# Shaping a nanobody against a bacterial periplasmic protein

The target is a periplasmic protein from Gammaproteobacteria, annotated as containing a protein prenylyltransferase domain. The chain shown may be just one domain of it.

Target sequence: MNYNKGKKDDAAYYFASVVKNYPKSPKAADAMYKVGVIMQDKGDTAKAKAVYQQVINKYPGTDGAKQAQKRLNAM

Starting nanobody (VHH) sequence: EVQLLESGGGEVQPGGSLRLSCAASGFTVSTAQLSWYRQAPGKQREWVSVIFAGDLTVYAESVKGRFTISRDNAKNTLYLQMSSLRAEDTAVYYCTSDWVRGSGGPPGGTYWGQGTLVTVKP

The predicted pose of the binder on its target:
């Protein structure tokens, strides 16, 4: 186990790695969305918006894209 | 001691290109989340781009398609390749670590250099 379970930064690291290593997997949209949520929870609003838009653009029609659009609409 | 040293700024014509460099010391760029920010005269500092550990890259909408963030792990250096430059890109550009996985890197936004000035001529 190479993640610190108590740290959001370690989680963002693993989700970004999923997107990089498996960019066409159905899980990549969920992982990229979760990176966006972590950025938003940390108060990194500009980064969060950009990540959500990237989910929508790269993974249209997925649950991750739908959730990213909901987040953007509320921002 | 953590240091981030920006370079590569200068004057350029509209439509031109520049590559900015950010030499890092005191931590390893390969496992860091690193960002470029910029500050135009009279404006608040704004985020430009981030590279996550694992090399996912994300851009502010205003620069997407024109700027490319990257890193060279052997040189411990972050880059921003800028192209199709516009007058509104004129700013002092800064790099910072947002987060460093593992041992004792600084919290994001703790260390800022003096920056490097990019001027896009009218």
């Amino acid at each position: 186990m190479n993640y610190n379970k108590g740290k959001k930064d370690d989680a963002a690291y693993y989700f970004a790695s999923v997107v990089k290593n498996y960019p066409k997997s159905p899980k990549a949209a969920d992982a990229m969305y979760k990176v966006g949520v972590i950025m938003q929870d940390k108060g990194d609003t500009a980064k969060a918006k950009a990540v959500y838009q990237q989910v929508i653009n790269k993974y249209p029609g997925t649950d991750g894209a739908k959730q990213a659009q909901k987040r953007l609409n509320a921002m | 001691e953590v240091q981030l040293l920006e370079s590569g700024g200068g004057e350029v014509q509209p439509g031109g290109s520049l590559r900015l460099s950010c030499a890092a010391s005191g931590f390893t760029v390969s496992t860091a989340q690193l960002s470029w920010y910029r500050q135009a005269p009279g404006k608040q500092r704004e985020w430009v781009s981030v590279i996550f550990a694992g090399d996912l890259t994300v851009y502010a909408e205003s620069v997407k398609g024109r700027f490319t963030i990257s890193r060279d792990n052997a040189k411990n250096t972050l880059y921003l390749q800028m192209s199709s430059l516009r007058a509104e890109d004129t700013a002092v550009y800064y790099c910072t670590s947002d987060w460093v996985r593992g041992s004792g890197g600084p919290p994001g936004g703790t260390y800022w250099g003096q920056g490097t000035l990019v001027t896009v001529k009218p």

Residues are numbered sequentially along each chain, without an antibody numbering scheme. All structures here are computed, and each mutation's effect is inferred from a prediction of the interface rather than measured.

The site is largely helical. Nanobody F52, in CDR2, rests on a nonpolar patch formed by target A16, V35, M39 and V51, while nanobody W47, V50 and V58 cover the stretch from target A46 to V51. Charges border this surface: target K47 pairs with nanobody D98, and target K20 with nanobody D55. In CDR3, W99 and R101 reach target D9, D10 and Y13.

Each variant is made from, and compared with, the best design so far, called the template.

## Facing target K20 and K47

D55→I, in CDR2, makes predicted binding weaker. The aspartate forms a salt bridge with target K20, whereas isoleucine can only lie against that lysine. Elsewhere, nanobody F52 leaves target V51 and W99 loses its hydrogen bond to target D9. Nonpolar contact seems a poor substitute for the charge pair.

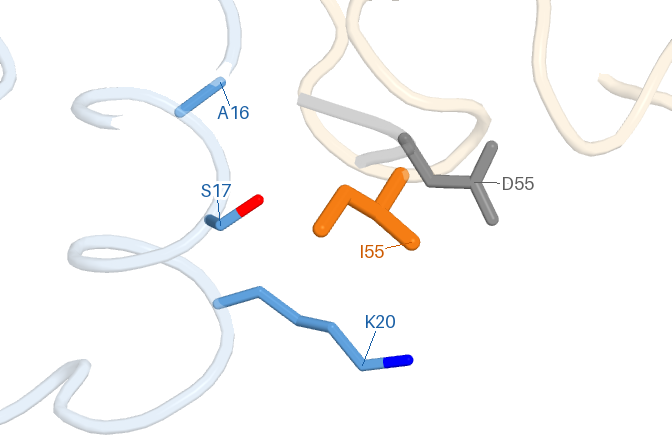
D55→I beside target A16, S17 and K20, with the old side chain in gray, the new one in orange and target residues in blue. The close-ups each come from a single predicted structure, whose polar contacts are dashed; the text counts only contacts that most of the models share.

S35→E, in CDR1, comes out behind in the prediction. Serine only grazes target K47, and glutamate forms a salt bridge with it. However, nanobody V50 loses contact with that lysine, and D98 turns from it to target K5 and K42. The new bridge appears to displace existing interactions rather than add to them.

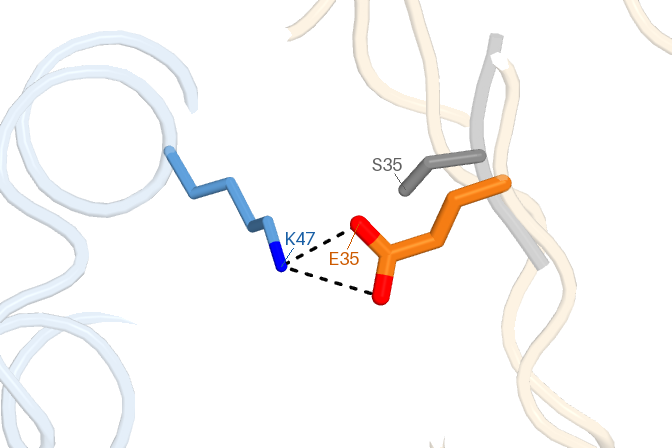
S35→E next to target K47.

S35→R + V58→Y is predicted to be severely damaging. The complex cannot be placed reliably, so there are no new contacts to read. Arginine would bring a positive charge toward target K47, and tyrosine might crowd target A50 and V51, where the CDR2 valine sits. Either or both could be responsible.

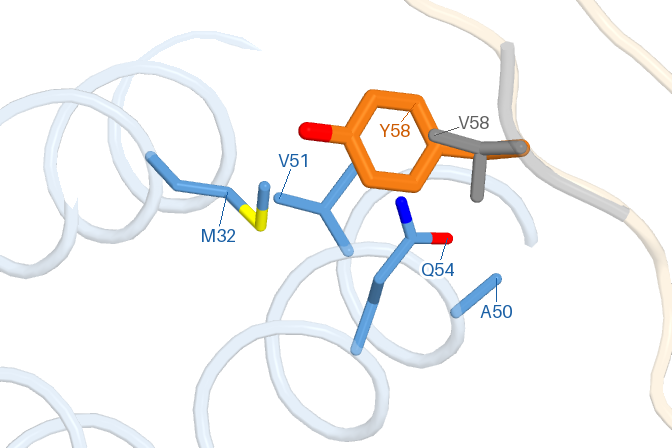
V58→Y with target M32, A50, V51 and Q54, the variant laid onto the earlier design's pose.

With S35→Y, predicted binding is much weaker. Again no dependable arrangement emerges. Since this is a single mutation, a reasonable inference is that the space beside target K47 accommodates a small serine but not an aromatic ring. The starting design remains the template.

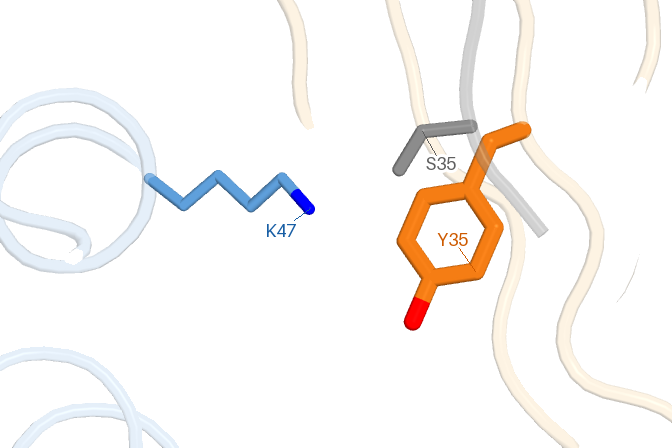
S35→Y next to target K47.

## Around target D9 and Y13

T31→R + P107→H comes out ahead in the prediction and becomes the template. In CDR3, proline has no stable partner, while histidine hydrogen-bonds to target D9. Position 31, in CDR1, has no lasting contact before or after, and nanobody F52 loses target V51. It is tempting to credit the new hydrogen bond, but this variant cannot separate the two mutations.

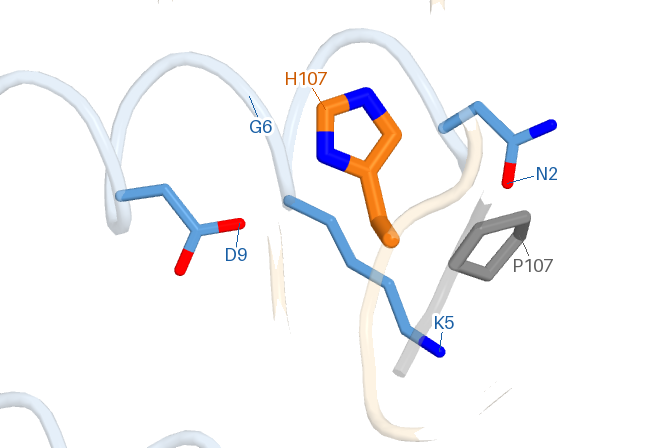
P107→H among target N2, K5, G6 and D9.

W99→R, in CDR3, is predicted to be damaging. Tryptophan hydrogen-bonds to target D9 and lies against D9, D10 and Y13; arginine merely brushes target K5 and D9. Although nanobody R101 gains a salt bridge to target D10, a flexible cation apparently cannot replace the broad ring, even beside acidic residues.

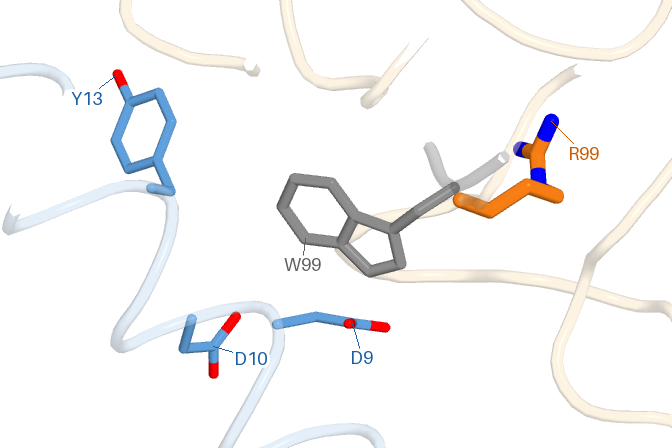
W99→R beside target D9, D10 and Y13.

## The CDR2 surface

D55→N leaves predicted binding weaker. In this template the aspartate rests against target K20 without a clear salt bridge. Asparagine hardly reaches that lysine, and nanobody V50 loses target K47. Because asparagine keeps roughly the same shape, this result and the isoleucine variant together suggest that the negative charge matters.

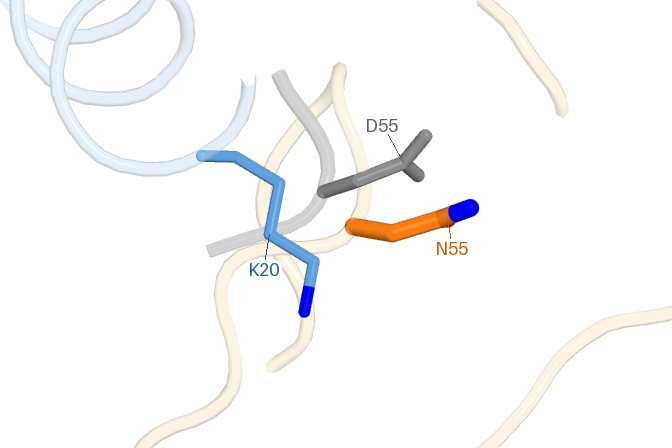
D55→N beside target K20.

V58→E falls far behind in the prediction. Valine sits against target A50 and V51, while glutamate meets A50 and Q54. The nanobody shifts: its F52 loses target A16 and M39, though it gains V51, and its A53 leaves target Y13. A carboxylate is costly to strip of water, which may explain why this nonpolar spot suits it poorly.

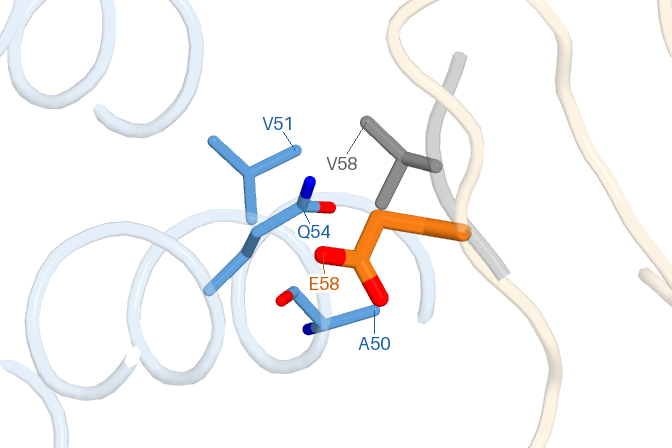
V58→E with target A50, V51 and Q54.

For L56→H, predicted binding is much weaker. Leucine touches target A16, M32 and V35; histidine keeps M32 and otherwise meets K58. The binder moves again, bringing framework Y37 to target D44 while separating F52 from target A16 and A53 from target Y13. An aliphatic side chain probably seats CDR2 on this patch better than a polar ring does.

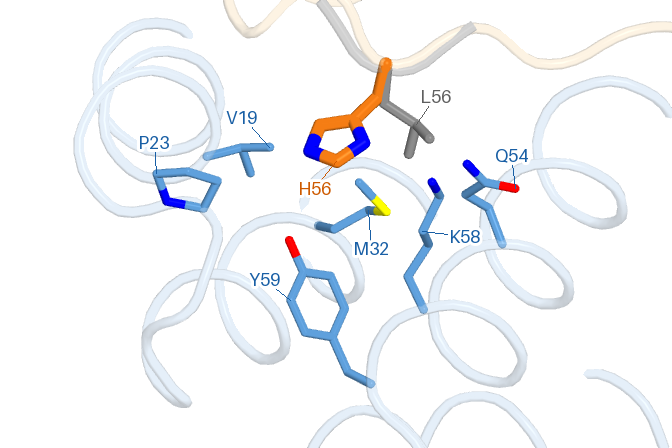
L56→H with target residues including M32, Q54 and K58, the old binder laid onto the new pose.

## The CDR3 loop

R101→P + H107→P is predicted to be damaging. The arginine's contact with target Y13 and the histidine's hydrogen bond to target D9 disappear, and neither proline finds a stable partner. A restored salt bridge between nanobody D55 and target K20 does not compensate. Proline also restricts the backbone, so loop shape may contribute.

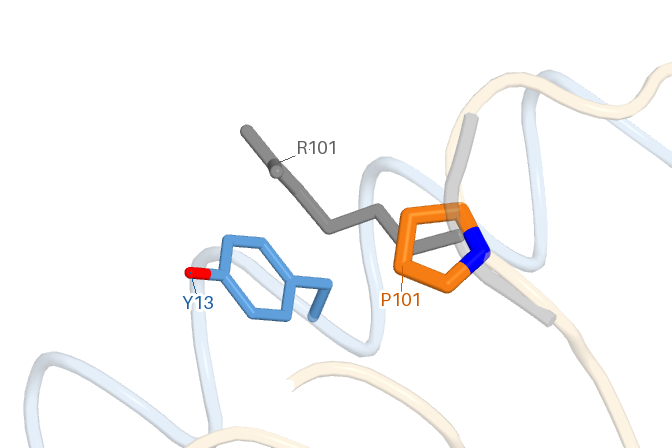
R101→P near target Y13.

H107→P alone leaves predicted binding about the same, and the template keeps H107. The hydrogen bond to target D9 is lost at no evident cost. This points to R101→P as the harmful part of the preceding pair. It also suggests that T31→R supplied the earlier gain, although the contacts do not explain how.

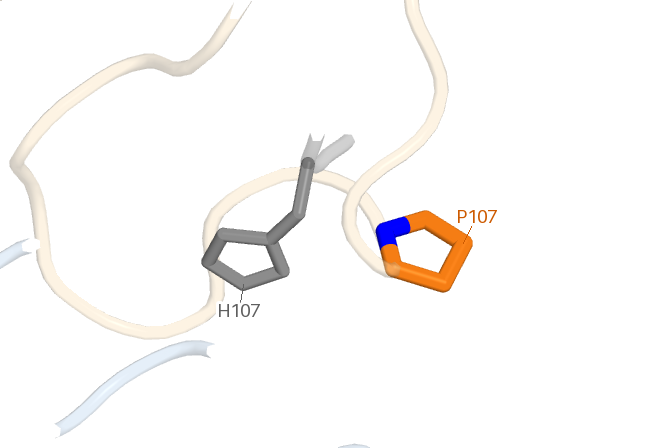
H107→P, the old binder laid onto the new pose, with no target residue near enough to draw.

## CDR1 and CDR3 along the charged border

Q33→E, in CDR1, makes predicted binding stronger and joins the template. Glutamine only skims target M39 and K47. Glutamate settles against M39 and forms salt bridges with target K42 and K47, which apparently outweigh its closeness to the acidic target D9 and D44.

Neighboring contacts rearrange as well. Nanobody D98 switches from target K47 to K5, Y37 gives up its hydrogen bond to K47, and R31 now meets target Y13. Glutamate at position 35 also reaches K47 yet fares worse, so the placement of the charge seems decisive.

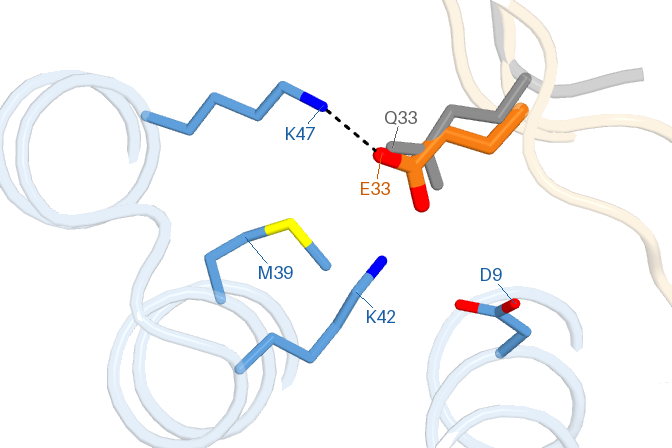
Q33→E among target D9, M39, K42 and K47.

T110→W, in CDR3, is predicted to be highly damaging. Threonine hydrogen-bonds to target K5, while tryptophan holds no consistent contact. Nanobody D98 also leaves K5, returning to target K47, and R31 and E33 lose their packing against target Y13 and M39, respectively. The small hydroxyl side chain may help organize this polar network.

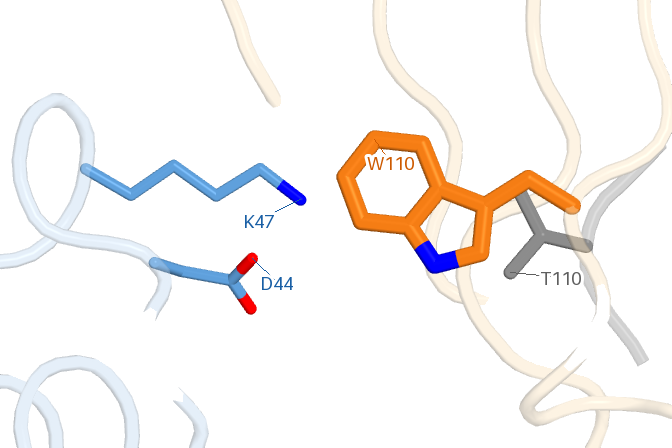
T110→W with target D44 and K47, the old binder laid onto the new pose.

R31→S comes out behind in the prediction. In this template the arginine lies against target Y13 and hydrogen-bonds to it; serine, presumably too short, does neither. Nanobody R101 gains contact with Y13 while V100 loses it. The result supports the earlier inference that R31 is useful.

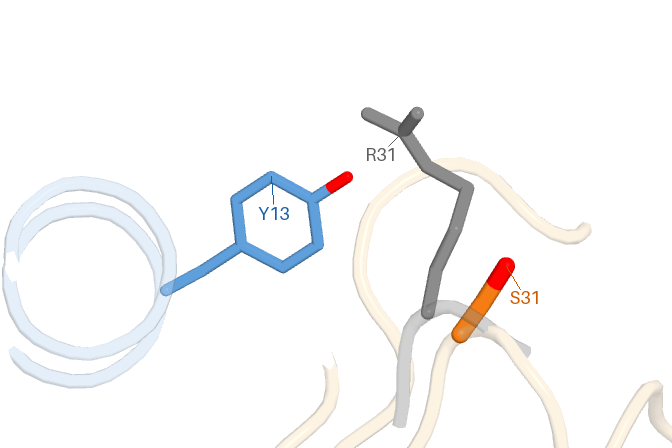
R31→S near target Y13.

With G108→I, in CDR3, predicted binding is far weaker. Glycine's backbone hydrogen bond to target K5 gives way to an isoleucine contact with target N2, and neighboring H107 loses its hold on target G6. Glycine allows backbone angles that a branched residue resists, so the loop may no longer fit closely against the target.

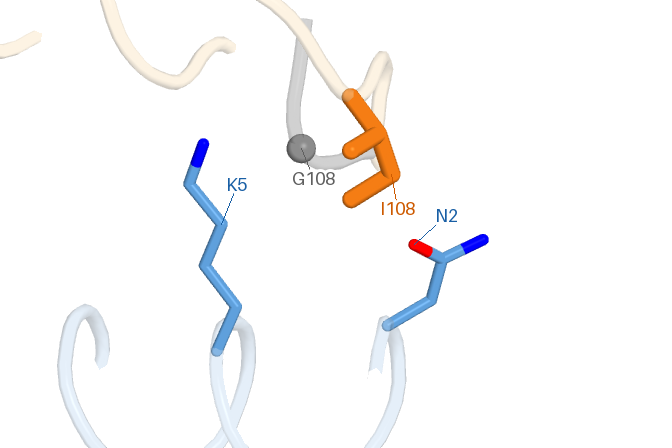
G108→I with target N2 and K5, the old binder laid onto the new pose.

R31→I + R101→S lands far behind in the prediction. Isoleucine loses the contacts of R31 with target Y13. At position 101, a salt bridge and backbone hydrogen bond to target D10 are replaced by a backbone bond to D9, and the nanobody shifts. Both arginines plausibly help anchor this edge, but their shares of the loss cannot be separated.

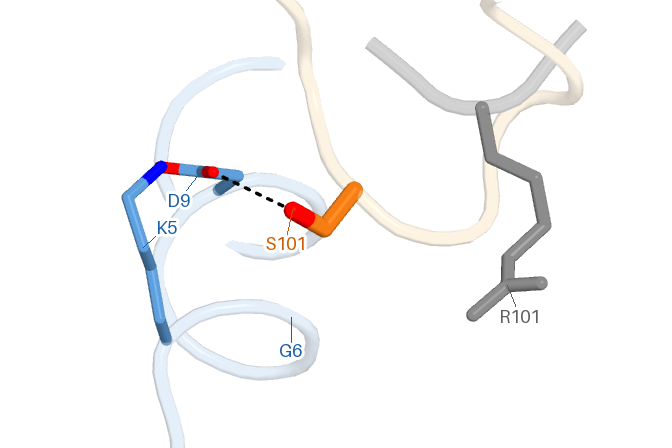
R101→S with target K5, G6 and D9, the old binder laid onto the new pose.

## Against the helices bearing target Y13 and K47

A53→G, in CDR2, is predicted to be advantageous and is carried into the template. Alanine presses on target Y13, whereas glycine only lightly touches Y13, A16 and S17. The contacts alone do not explain the gain. Removing the methyl group might ease crowding or let the loop turn more comfortably.

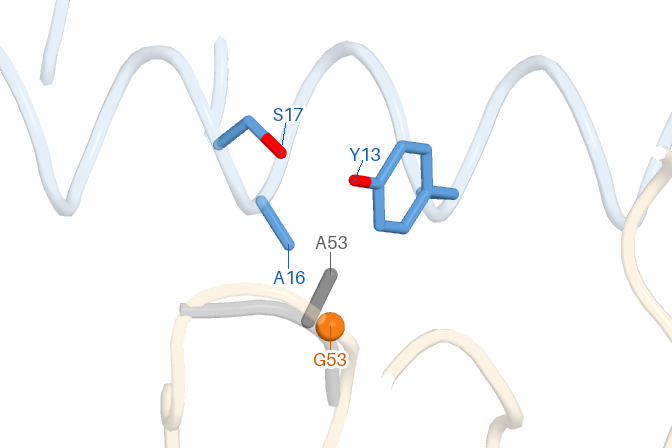
A53→G beside target Y13, A16 and S17.

V50→A, also in CDR2, gives weaker predicted binding. Valine rests against target K47, which alanine scarcely reaches, and nanobody F52 trades target A16 for V51. Lysine has a long hydrocarbon stem below its charge, and valine probably supplies the bulk needed to cover it.

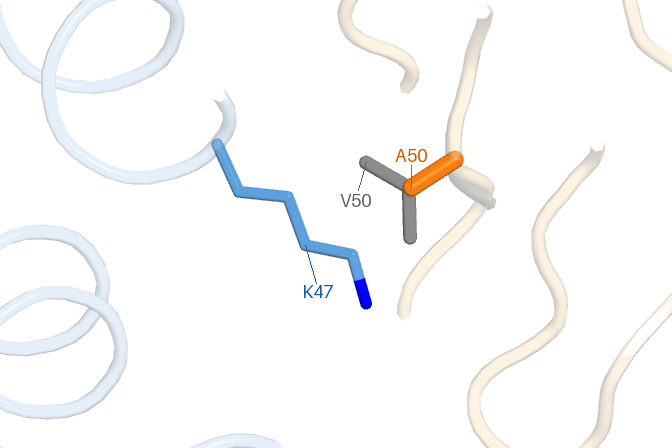
V50→A next to target K47.

D98→E, in CDR3, is predicted to be tolerated, with no clear change, so the template retains aspartate. Glutamate keeps the salt bridge to target K5, loses the one to K42, and lies near target D44 as well as D9. Nanobody H107 exchanges bonds to target G6 and D10 for contact with Y3. An acid within reach of K5 may matter more than its exact length.

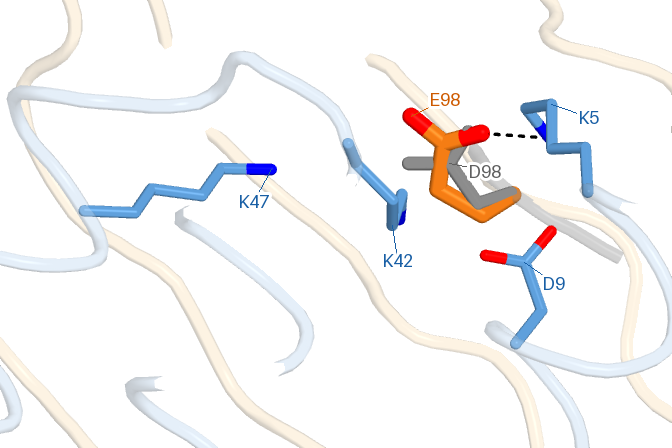
D98→E among target K5, D9, K42 and K47.

## The whole interface

The best design overall carries T31→R + Q33→E + A53→G + P107→H. Its predicted binding is much stronger than that of the starting nanobody, and its interface is modelled with confidence.

Final sequence: EVQLLESGGGEVQPGGSLRLSCAASGFTVSRAELSWYRQAPGKQREWVSVIFGGDLTVYAESVKGRFTISRDNAKNTLYLQMSSLRAEDTAVYYCTSDWVRGSGGPHGGTYWGQGTLVTVKP

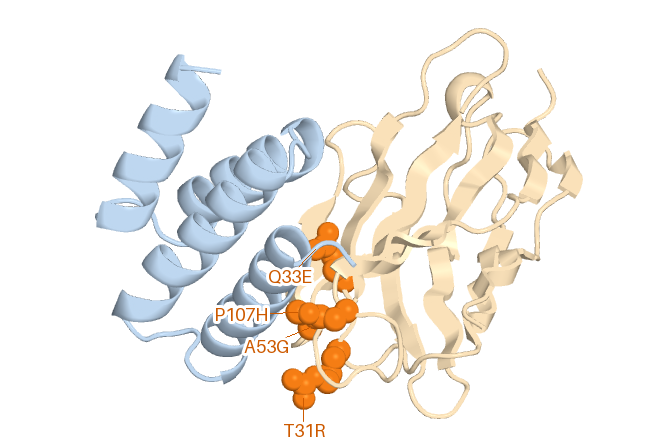
The whole final complex, with the target in pale blue, the binder in pale orange and side chains that differ from the start as orange spheres.

The predictions favor a nonpolar center. Nanobody F52 and L56 cover the patch around target A16, while W47, V50 and V58 cover the helix around target K47 and A50. W47 and F52 are never varied, so their roles rest on contacts alone. Aliphatic side chains are favored at 50, 56 and 58, and glycine does better than alanine at 53.

Around that center, the predictions favor precisely placed charges: glutamate at 33 for target K42 and K47, aspartate at 55 near target K20, and either acid at 98 for target K5. On the side of target D10 and Y13, they favor arginines at 31 and 101 and tryptophan over arginine at 99, although W99 is not among the final design's steady contacts. G108 and T110 hold target K5 through hydrogen bonds, while position 107 accepts histidine or proline in the template where they are compared.

The changes to avoid, according to the predictions, are bulk or charge at 35, polar replacements at 56 and 58, a smaller side chain at 50, loss of the charge at 55, and large hydrophobic residues at 108 and 110.